# Fitting a nanobody to an acidic patch on a cupin

How does a binder grip a surface where acidic side chains sit among nonpolar ones? Burying a carboxylate costs it its water, so a partner must offer hydrogen bonds in return. That is the problem on this cupin type-2 domain-containing protein from an unclassified Bosea. All structures and binding effects here are computed predictions, not experimental findings.

Target sequence: MRVIQPNSELEKWREGVLTSMRISAVVGSHQLCIFEQLCQPGLGAPMHAHTVEEILEVVEGQAEIRIEDEVMSVLPNQSVIVPAGSRHGFTNSGAGTLKVRATLASPVFEASYDDSEEVKRRYSPDAPP

Starting nanobody: QVQLQESGGGLVQAGGSLRLSCAASEHVAIGQPMGWFRQAPGKEREFVAAIVGPGDSTYYADSVKGRFTISRDNAKRTQYLQMSSLKPEDTAVYYCAALVQFSLKTGEVRDAYWGQGTQVTVSS

This is the structural model for those sequences.
Amino acid sequence: MRVIQPNSELEKWREGVLTSMRISAVVGSHQLCIFEQLCQPGLGAPMHAHTVEEILEVVEGQAEIRIEDEVMSVLPNQSVIVPAGSRHGFTNSGAGTLKVRATLASPVFEASYDDSEEVKRRYSPDAPP
Amino acid sequence: QVQLQESGGGLVQAGGSLRLSCAASEHVAIGQPMGWFRQAPGKEREFVAAIVGPGDSTYYADSVKGRFTISRDNAKRTQYLQMSSLKPEDTAVYYCAALVQFSLKTGEVRDAYWGQGTQVTVSS
């Protein structure tokens, strides 16, 4: 058992979206990963799905989150639960930087995006990031 | 405090046009999902149009598609409903809404802030 000190470097997952993976299989988690994203106005995550449950928390700014056909305006200290398999996405609906914290019920990031045939995998111990 | 003020309603002949405006207070976030709903006498309030996201994606009830256009000017904190080819069945009180949670599939609103409404009357 050890104190985890996350890597402070931010990864650009797409234009205007920087991601910090905080906890994952890479640092010894077996069941969960936690990452944060900084999103510029109008940007965020396109529609996608995970095979596992996700919790999306807004830490700063304002997000418009879509889960299937439901649209939600989510403010700081608010969260939504994304059921496993549900298609969802979000955008920064505010004028400043949006900070979200995501927790997945999986030690690695895996997502199926609506606009791609390829399953995206990240932070698996058996593959590079 | 969230406040919404509709304007632009009135009496118009069938086939005519009207433009409704909704001014939002500073407590409504600039990118807030916004919508228009209407209620005719003796009927339930029904979905008319919504504008969502920073890309201003628009959604319309089938009964108004092709005739109504929702838009907004974020700098003025104002949204608009341009109504064209008006019919007597469009007669209703029109409400502006700042949408907190709603269904794009059904138009059902689970949480929202509402304006006071503006009357639109379309004569034969």
């Amino acid at each position: 058992m050890r104190v985890i000190q996350p890597n402070s470097e931010l990864e650009k997952w797409r234009e205007g979206v920087l991601t910090s993976m905080r906890i994952s299989a890479v640092v010894g988690s077996h069941q969960l990963c936690i990452f944060e994203q900084l999103c510029q106005p109008g940007l965020g995550a396109p529609m996608h799905a995970h095979t596992v449950e996700e919790i999306l928390e807004v830490v700063e700014g304002q997000a418009e989150i879509r889960i299937e056909d439901e649209v939600m305006s989510v403010l700081p200290n608010q969260s939504v639960i994304v059921p496993a398999g549900s298609r969802h996405g979000f955008t920064n609906s505010g004028a400043g930087t949006l900070k979200v914290r995501a927790t997945l019920a999986s030690p690695v990031f895996e997502a199926s995006y609506d606009d791609s045939e390829e399953v995206k995998r990240r932070y698996s111990p058996d593959a590079p990031p | 405090q969230v406040q919404l003020q509709e304007s632009g309603g009135g009496l118009v002949q069938a086939g005519g046009s009207l433009r409704l405006s909704c001014a939002a207070s500073e407590h409504v976030a600039i990118g807030q999902p916004m919508g228009w709903f209407r209620q005719a006498p003796g009927k339930e309030r029904e979905f008319v149009a919504a504008i969502v996201g920073p890309g201003d994606s628009t959604y319309y009830a089938d009964s108004v598609k092709g005739r109504f256009t929702i838009s907004r000017d974020n700098a003025k904190r104002t949204q608009y409903l341009q109504m064209s080819s008006l019919k007597p069945e469009d007669t209703a009180v029109y409400y502006c809404a700042a949408l907190v949670q709603f269904s794009l599939k059904t138009g059902e609103v689970r949480d929202a802030y509402w304006g006071q409404g503006t009357q639109v009357t379309v004569s034969s």

Numbering runs sequentially along each chain, without an antibody scheme. The nanobody's CDR3 loop pairs its backbone with the target's Asp69–Ser73 stretch, while CDR1 and CDR2 lie near the target's Glu64. Each design modifies the running best and is compared with it.

## Around the target's Glu70 and Glu64

The binder's Gln101 hydrogen-bonds to the target's Glu70 and rests against Met72. Is Gln101Leu neutral for predicted binding?

Result: No, it is highly detrimental, and no reliable binding pose emerges. Leucine cannot hydrogen-bond to the carboxylate, which probably explains the loss.

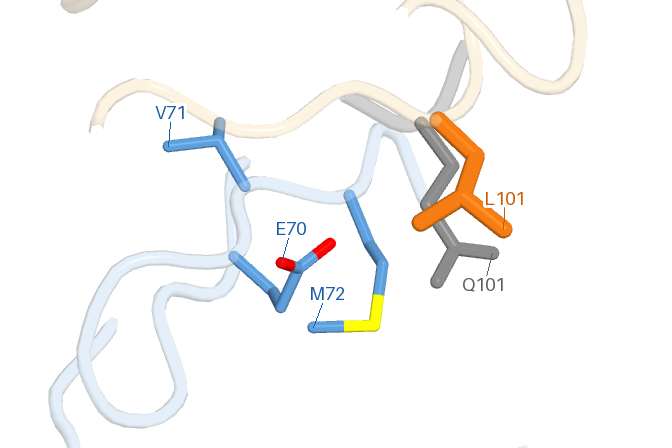
Gln101Leu beside the target's Glu70, Val71 and Met72, with the old side chain gray, the new one orange and target residues blue. Each close-up shows one of several predicted models, with close polar atoms joined by dashes; the text follows the consensus of the predictions, so the two can differ.

The binder's Gly53 offers only a backbone hydrogen bond to the target's Glu64. Does the Gly53Tyr variant hold on more tightly in the model?

Result: Seemingly yes, and it becomes the running best. Tyrosine keeps that bond, adds others to the target's Arg66 and Ala45 backbone, and lies against Met47, Glu64 and Gly89–Thr91. The ring likely fills space that glycine leaves empty.

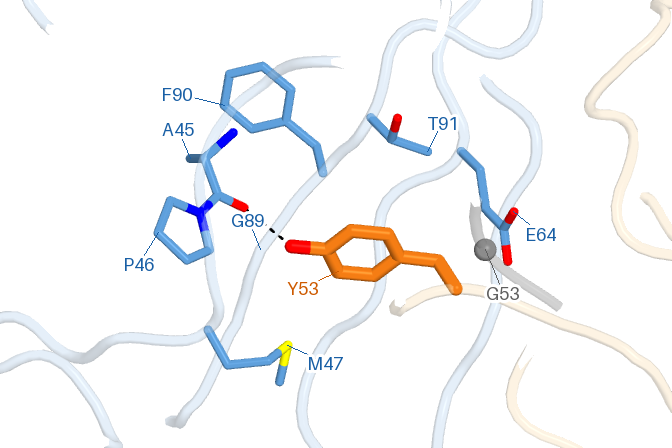
Gly53Tyr near the target's Ala45, Met47, Glu64 and Thr91, with the old binder overlaid on the new pose.

The binder's Pro33 nestles against the target's Glu64 and Val71. Could Pro33Lys give a tighter predicted hold?

Result: No, a much looser one, with no dependable pose. Despite the acid nearby, lysine may be too long here, or the loop may need proline's rigidity.

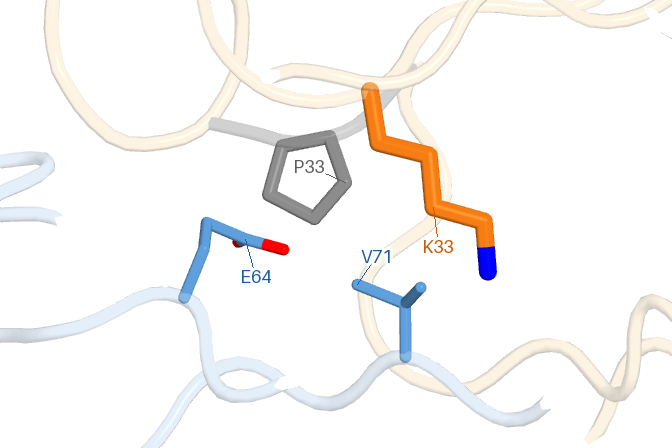
Pro33Lys with the target's Glu64 and Val71.

The binder's Pro54 leans on the target's Arg66, and its Ser103 hydrogen-bonds to Glu70. Is Pro54Ala/Ser103Asn predicted to be a worse binder than the running best?

Result: No, it binds better, and both substitutions carry forward. Ala54 has the backbone NH that proline lacks and hydrogen-bonds to the target's Glu64. Asn103 keeps the Glu70 bond while packing against Asp69 and Glu70, and the binder's Tyr53 now reaches the target's Gly42 and Ser93. Either substitution could account for the gain.

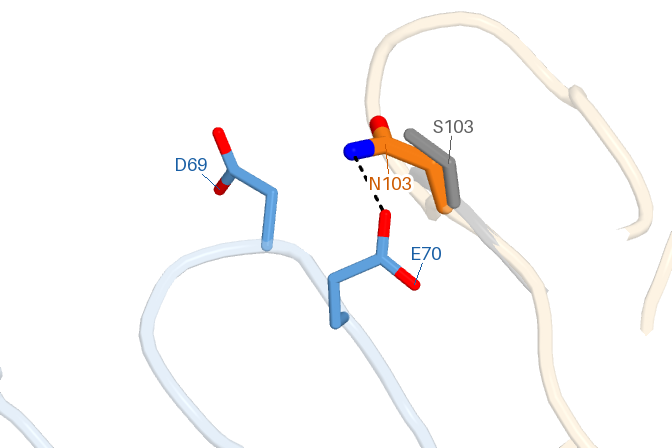
Ser103Asn with the target's Asp69 and Glu70.

## CDR1 and CDR2

The binder's Gly31 grazes the target's Ser93, and Ala54 has its backbone bond to Glu64. Does Gly31Gln/Ala54Asp weaken or strengthen the predicted grip?

Result: It weakens it. Gln31 makes only glancing contacts, Asp54 keeps the backbone bond and meets the target's Thr91, and the binder's Gln32 loses its bond to Ser73. Repulsion between Asp54 and the target's Glu64 is plausible, though neither substitution is tested alone.

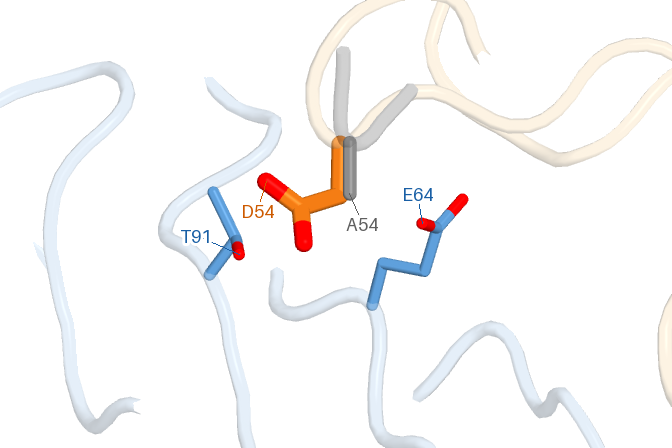
Ala54Asp with the target's Glu64 and Thr91.

The binder's Tyr53 now covers the target's Gly42, Thr91 and Ser93 and hydrogen-bonds to the Gly42 backbone. Is Tyr53Gly a neutral change in the model?

Result: No, it is severely detrimental. Glycine retains only its backbone bond to the target's Glu64, and the binder's Ala54 loses its own. The ring appears to be an anchor.

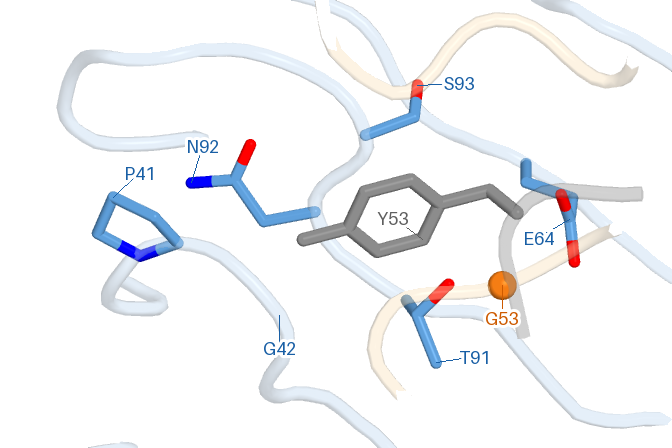
Tyr53Gly with the target's Gly42, Glu64, Thr91 and Ser93.

## CDR3 and its neighbors

The binder's Val100 pairs backbone to backbone with the target's Ser73. Is the Val100Thr variant expected to hold on more tightly?

Result: Seemingly not; its grip stays similar, and valine remains. Threonine has a similar shape and keeps the backbone bond, which seems to be this position's main job.

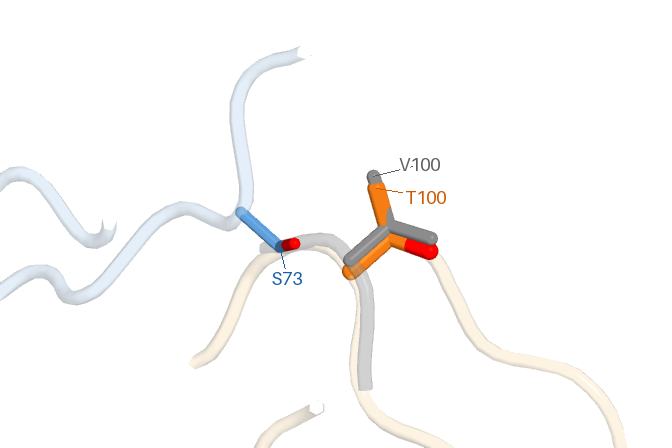
Val100Thr with the target's Ser73.

The binder's Pro33 now only skims the target's Glu64, Val71 and Ser73, while Phe102 packs against Val71 and pairs with its backbone. Could Pro33Ile/Phe102Tyr tighten the predicted hold?

Result: No, the hold is far looser, and no trustworthy pose is found. Losing proline's constraint or adding a hydroxyl beside a nonpolar residue could each be responsible.

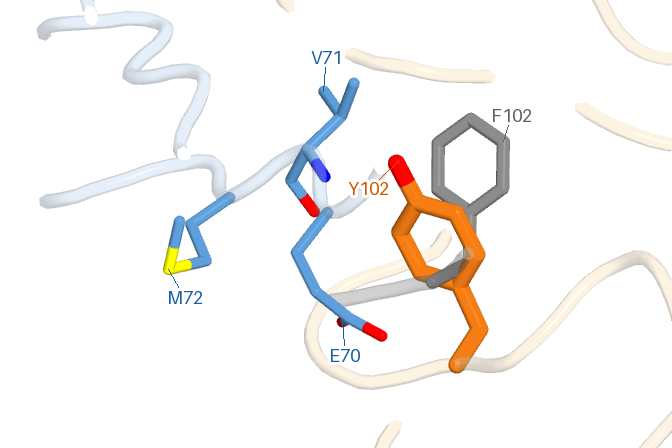
Phe102Tyr near the target's Glu70, Val71 and Met72, with the variant overlaid on the earlier pose.

The binder's Asn103 sits against the target's Asp69 and Glu70, hydrogen-bonding to the latter. Is the binder worse after Asn103Asp?

Result: Yes, it is predicted to bind worse. Aspartate loses the bond and scarcely reaches either acid. Both serine and asparagine can donate a hydrogen bond here, whereas a carboxylate is probably repelled.

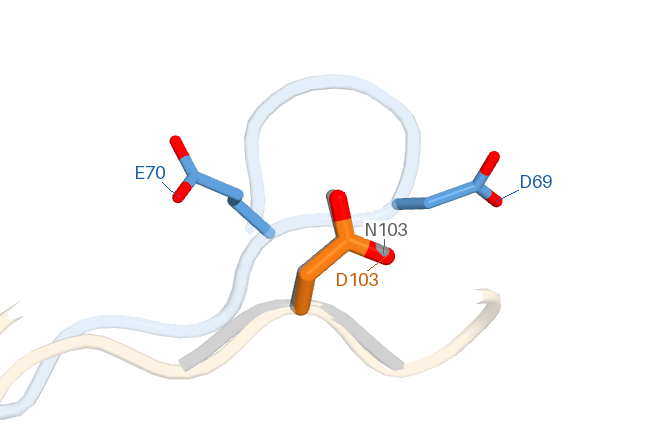
Asn103Asp with the target's Asp69 and Glu70.

The binder's Gln101 bonds to the target's Glu70 and touches Met72, while Lys105 rests on Asp69. What does Gln101Tyr/Lys105His do to the modelled grip?

Result: It weakens it. Tyr101 packs against the target's Glu70 and Met72 without the hydrogen bond, and His105 still touches Asp69. The missing bond echoes Gln101Leu, but losing lysine's charge may also contribute.

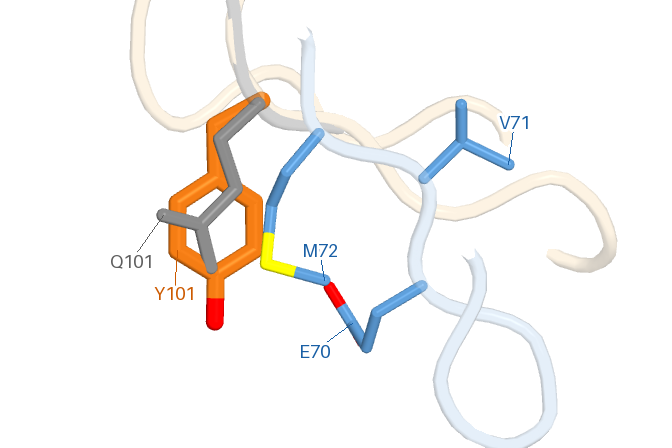
Gln101Tyr with the target's Glu70, Val71 and Met72.

The binder's Tyr59, in CDR2, just brushes the target's Arg66. Is Tyr59Asn neutral for predicted binding?

Result: Yes, about neutral, and tyrosine stays. Asn59 makes no lasting contact, and the binder's Asn103 and Leu104 lose some packing. Those contacts apparently contribute little in this design.

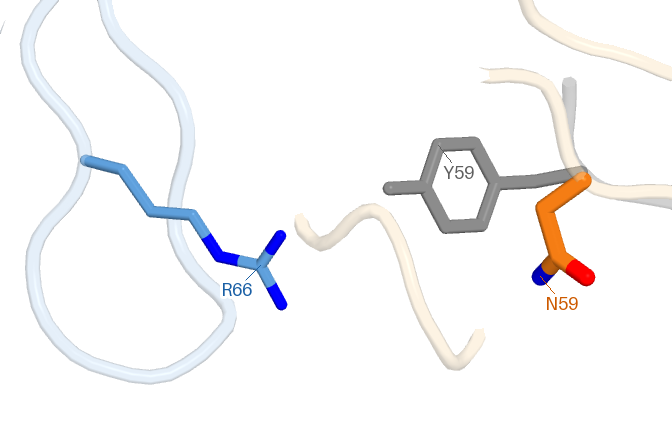
Tyr59Asn with the target's Arg66.

The binder's Phe102 meets the target's Val71 through both ring and backbone. Does the Phe102Gln variant hold on more tightly in the model?

Result: Seemingly not; its grip loosens sharply, leaving no credible pose. A polar amide is probably a poor neighbor for valine, even though glutamine has the same backbone to offer.

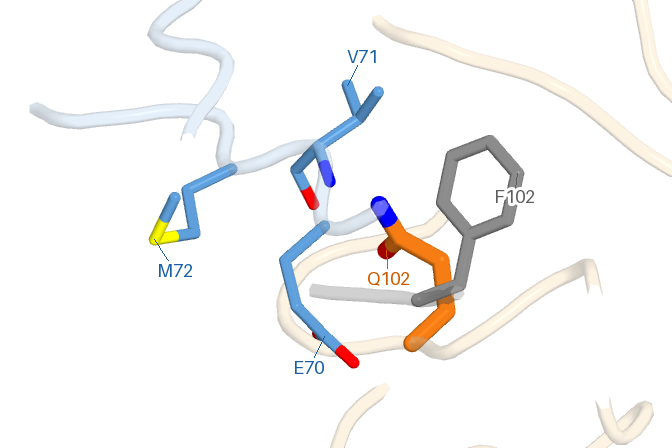
Phe102Gln near the target's Glu70, Val71 and Met72, with the variant overlaid on the earlier pose.

## Across the three loops

The binder's Gln32 hydrogen-bonds to the target's Ser73. Could Gln32Met give a tighter predicted hold?

Result: No, the hold stays similar, so glutamine is kept. Methionine only grazes the target's Gln62 and Ser73, suggesting that the lost bond is worth little.

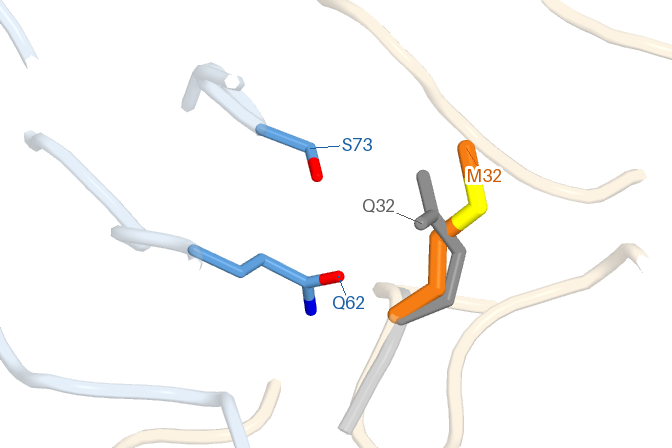
Gln32Met with the target's Gln62 and Ser73.

The binder's Ala54 bonds through its backbone to the target's Glu64, and Lys105 lies against Asp69. Is Ala54Leu/Lys105Ile a worse binder than the running best?

Result: Yes, far worse by prediction. Leu54 keeps the bond and adds packing on the target's Thr91, while Ile105 still touches Asp69, so the contacts do not explain the drop. Crowding at 54 or the lost charge at 105 might.

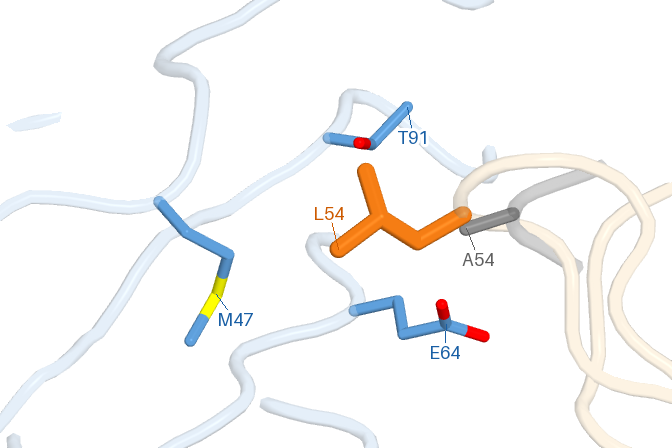
Ala54Leu with the target's Met47, Glu64 and Thr91.

The binder's Val52 makes faint contact with the target's Glu64 and Val71. Does Val52Ile weaken or strengthen the predicted grip?

Result: Neither; it is essentially unchanged, and valine stays. Isoleucine packs against the target's Glu64, but extra hydrocarbon beside an acid probably earns little.

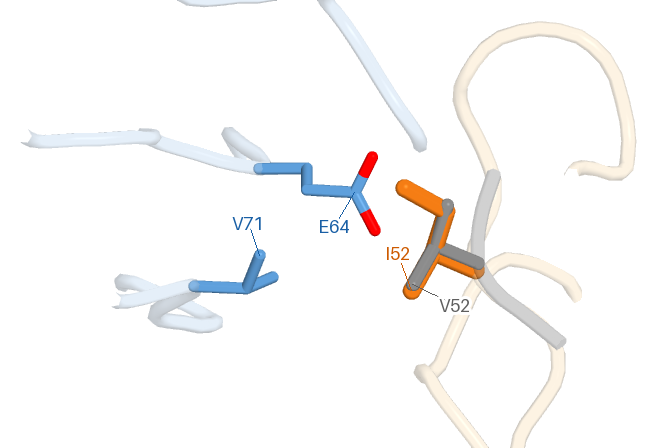
Val52Ile with the target's Glu64 and Val71.

The binder's Phe102 still packs against the target's Val71 and pairs with its backbone. Is Phe102Ile neutral for predicted binding?

Result: No, it is beneficial and becomes the running best. Ile102 keeps the backbone bond but loses the packing. Elsewhere, the binder's Tyr59 gains a hydrogen bond to the target's Arg66, while Asn103 and Leu104 shed some contacts. These changes give no clear explanation, but isoleucine may favor the strand shape while staying nonpolar, unlike glutamine.

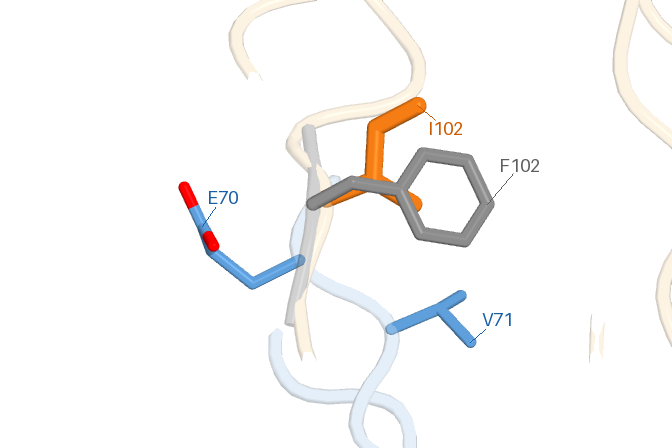
Phe102Ile with the target's Glu70 and Val71.

## What this target wants

The best design overall carries Gly53Tyr/Pro54Ala/Phe102Ile/Ser103Asn. It is predicted to bind far better than the start, with a confidently modelled interface.

Final nanobody: QVQLQESGGGLVQAGGSLRLSCAASEHVAIGQPMGWFRQAPGKEREFVAAIVYAGDSTYYADSVKGRFTISRDNAKRTQYLQMSSLKPEDTAVYYCAALVQINLKTGEVRDAYWGQGTQVTVSS

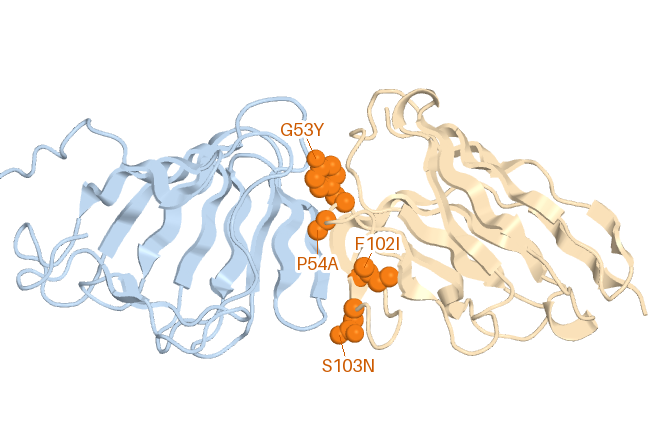
The final complex, with the target pale blue, the binder pale orange and side chains that differ from the start as orange spheres.

The predictions favor a CDR3 whose backbone, at positions 100, 102 and 104, pairs with the target's Ser73, Val71 and Asp69. Binder position 102 suits a nonpolar side chain, with isoleucine ahead of phenylalanine. The target's Glu70 favors hydrogen-bond donors at binder positions 101 and 103. It also forms a salt bridge with the binder's Arg110, which is never varied.

In CDR2, the predictions favor tyrosine at 53, covering the target's Gly42, Thr91 and Ser93, with backbone bonds from 53 and 54 to Glu64. The binder's Ala54, Pro33 and Lys105 are sensible to keep, although most of that evidence comes from paired substitutions. Binder positions 32, 52, 59 and 100 tolerate the replacements tried.

The models argue against an acid facing the target's acids, a side chain at 101 that gives up the Glu70 bond, glutamine at 102, lysine at 33 and removal of the ring at 53.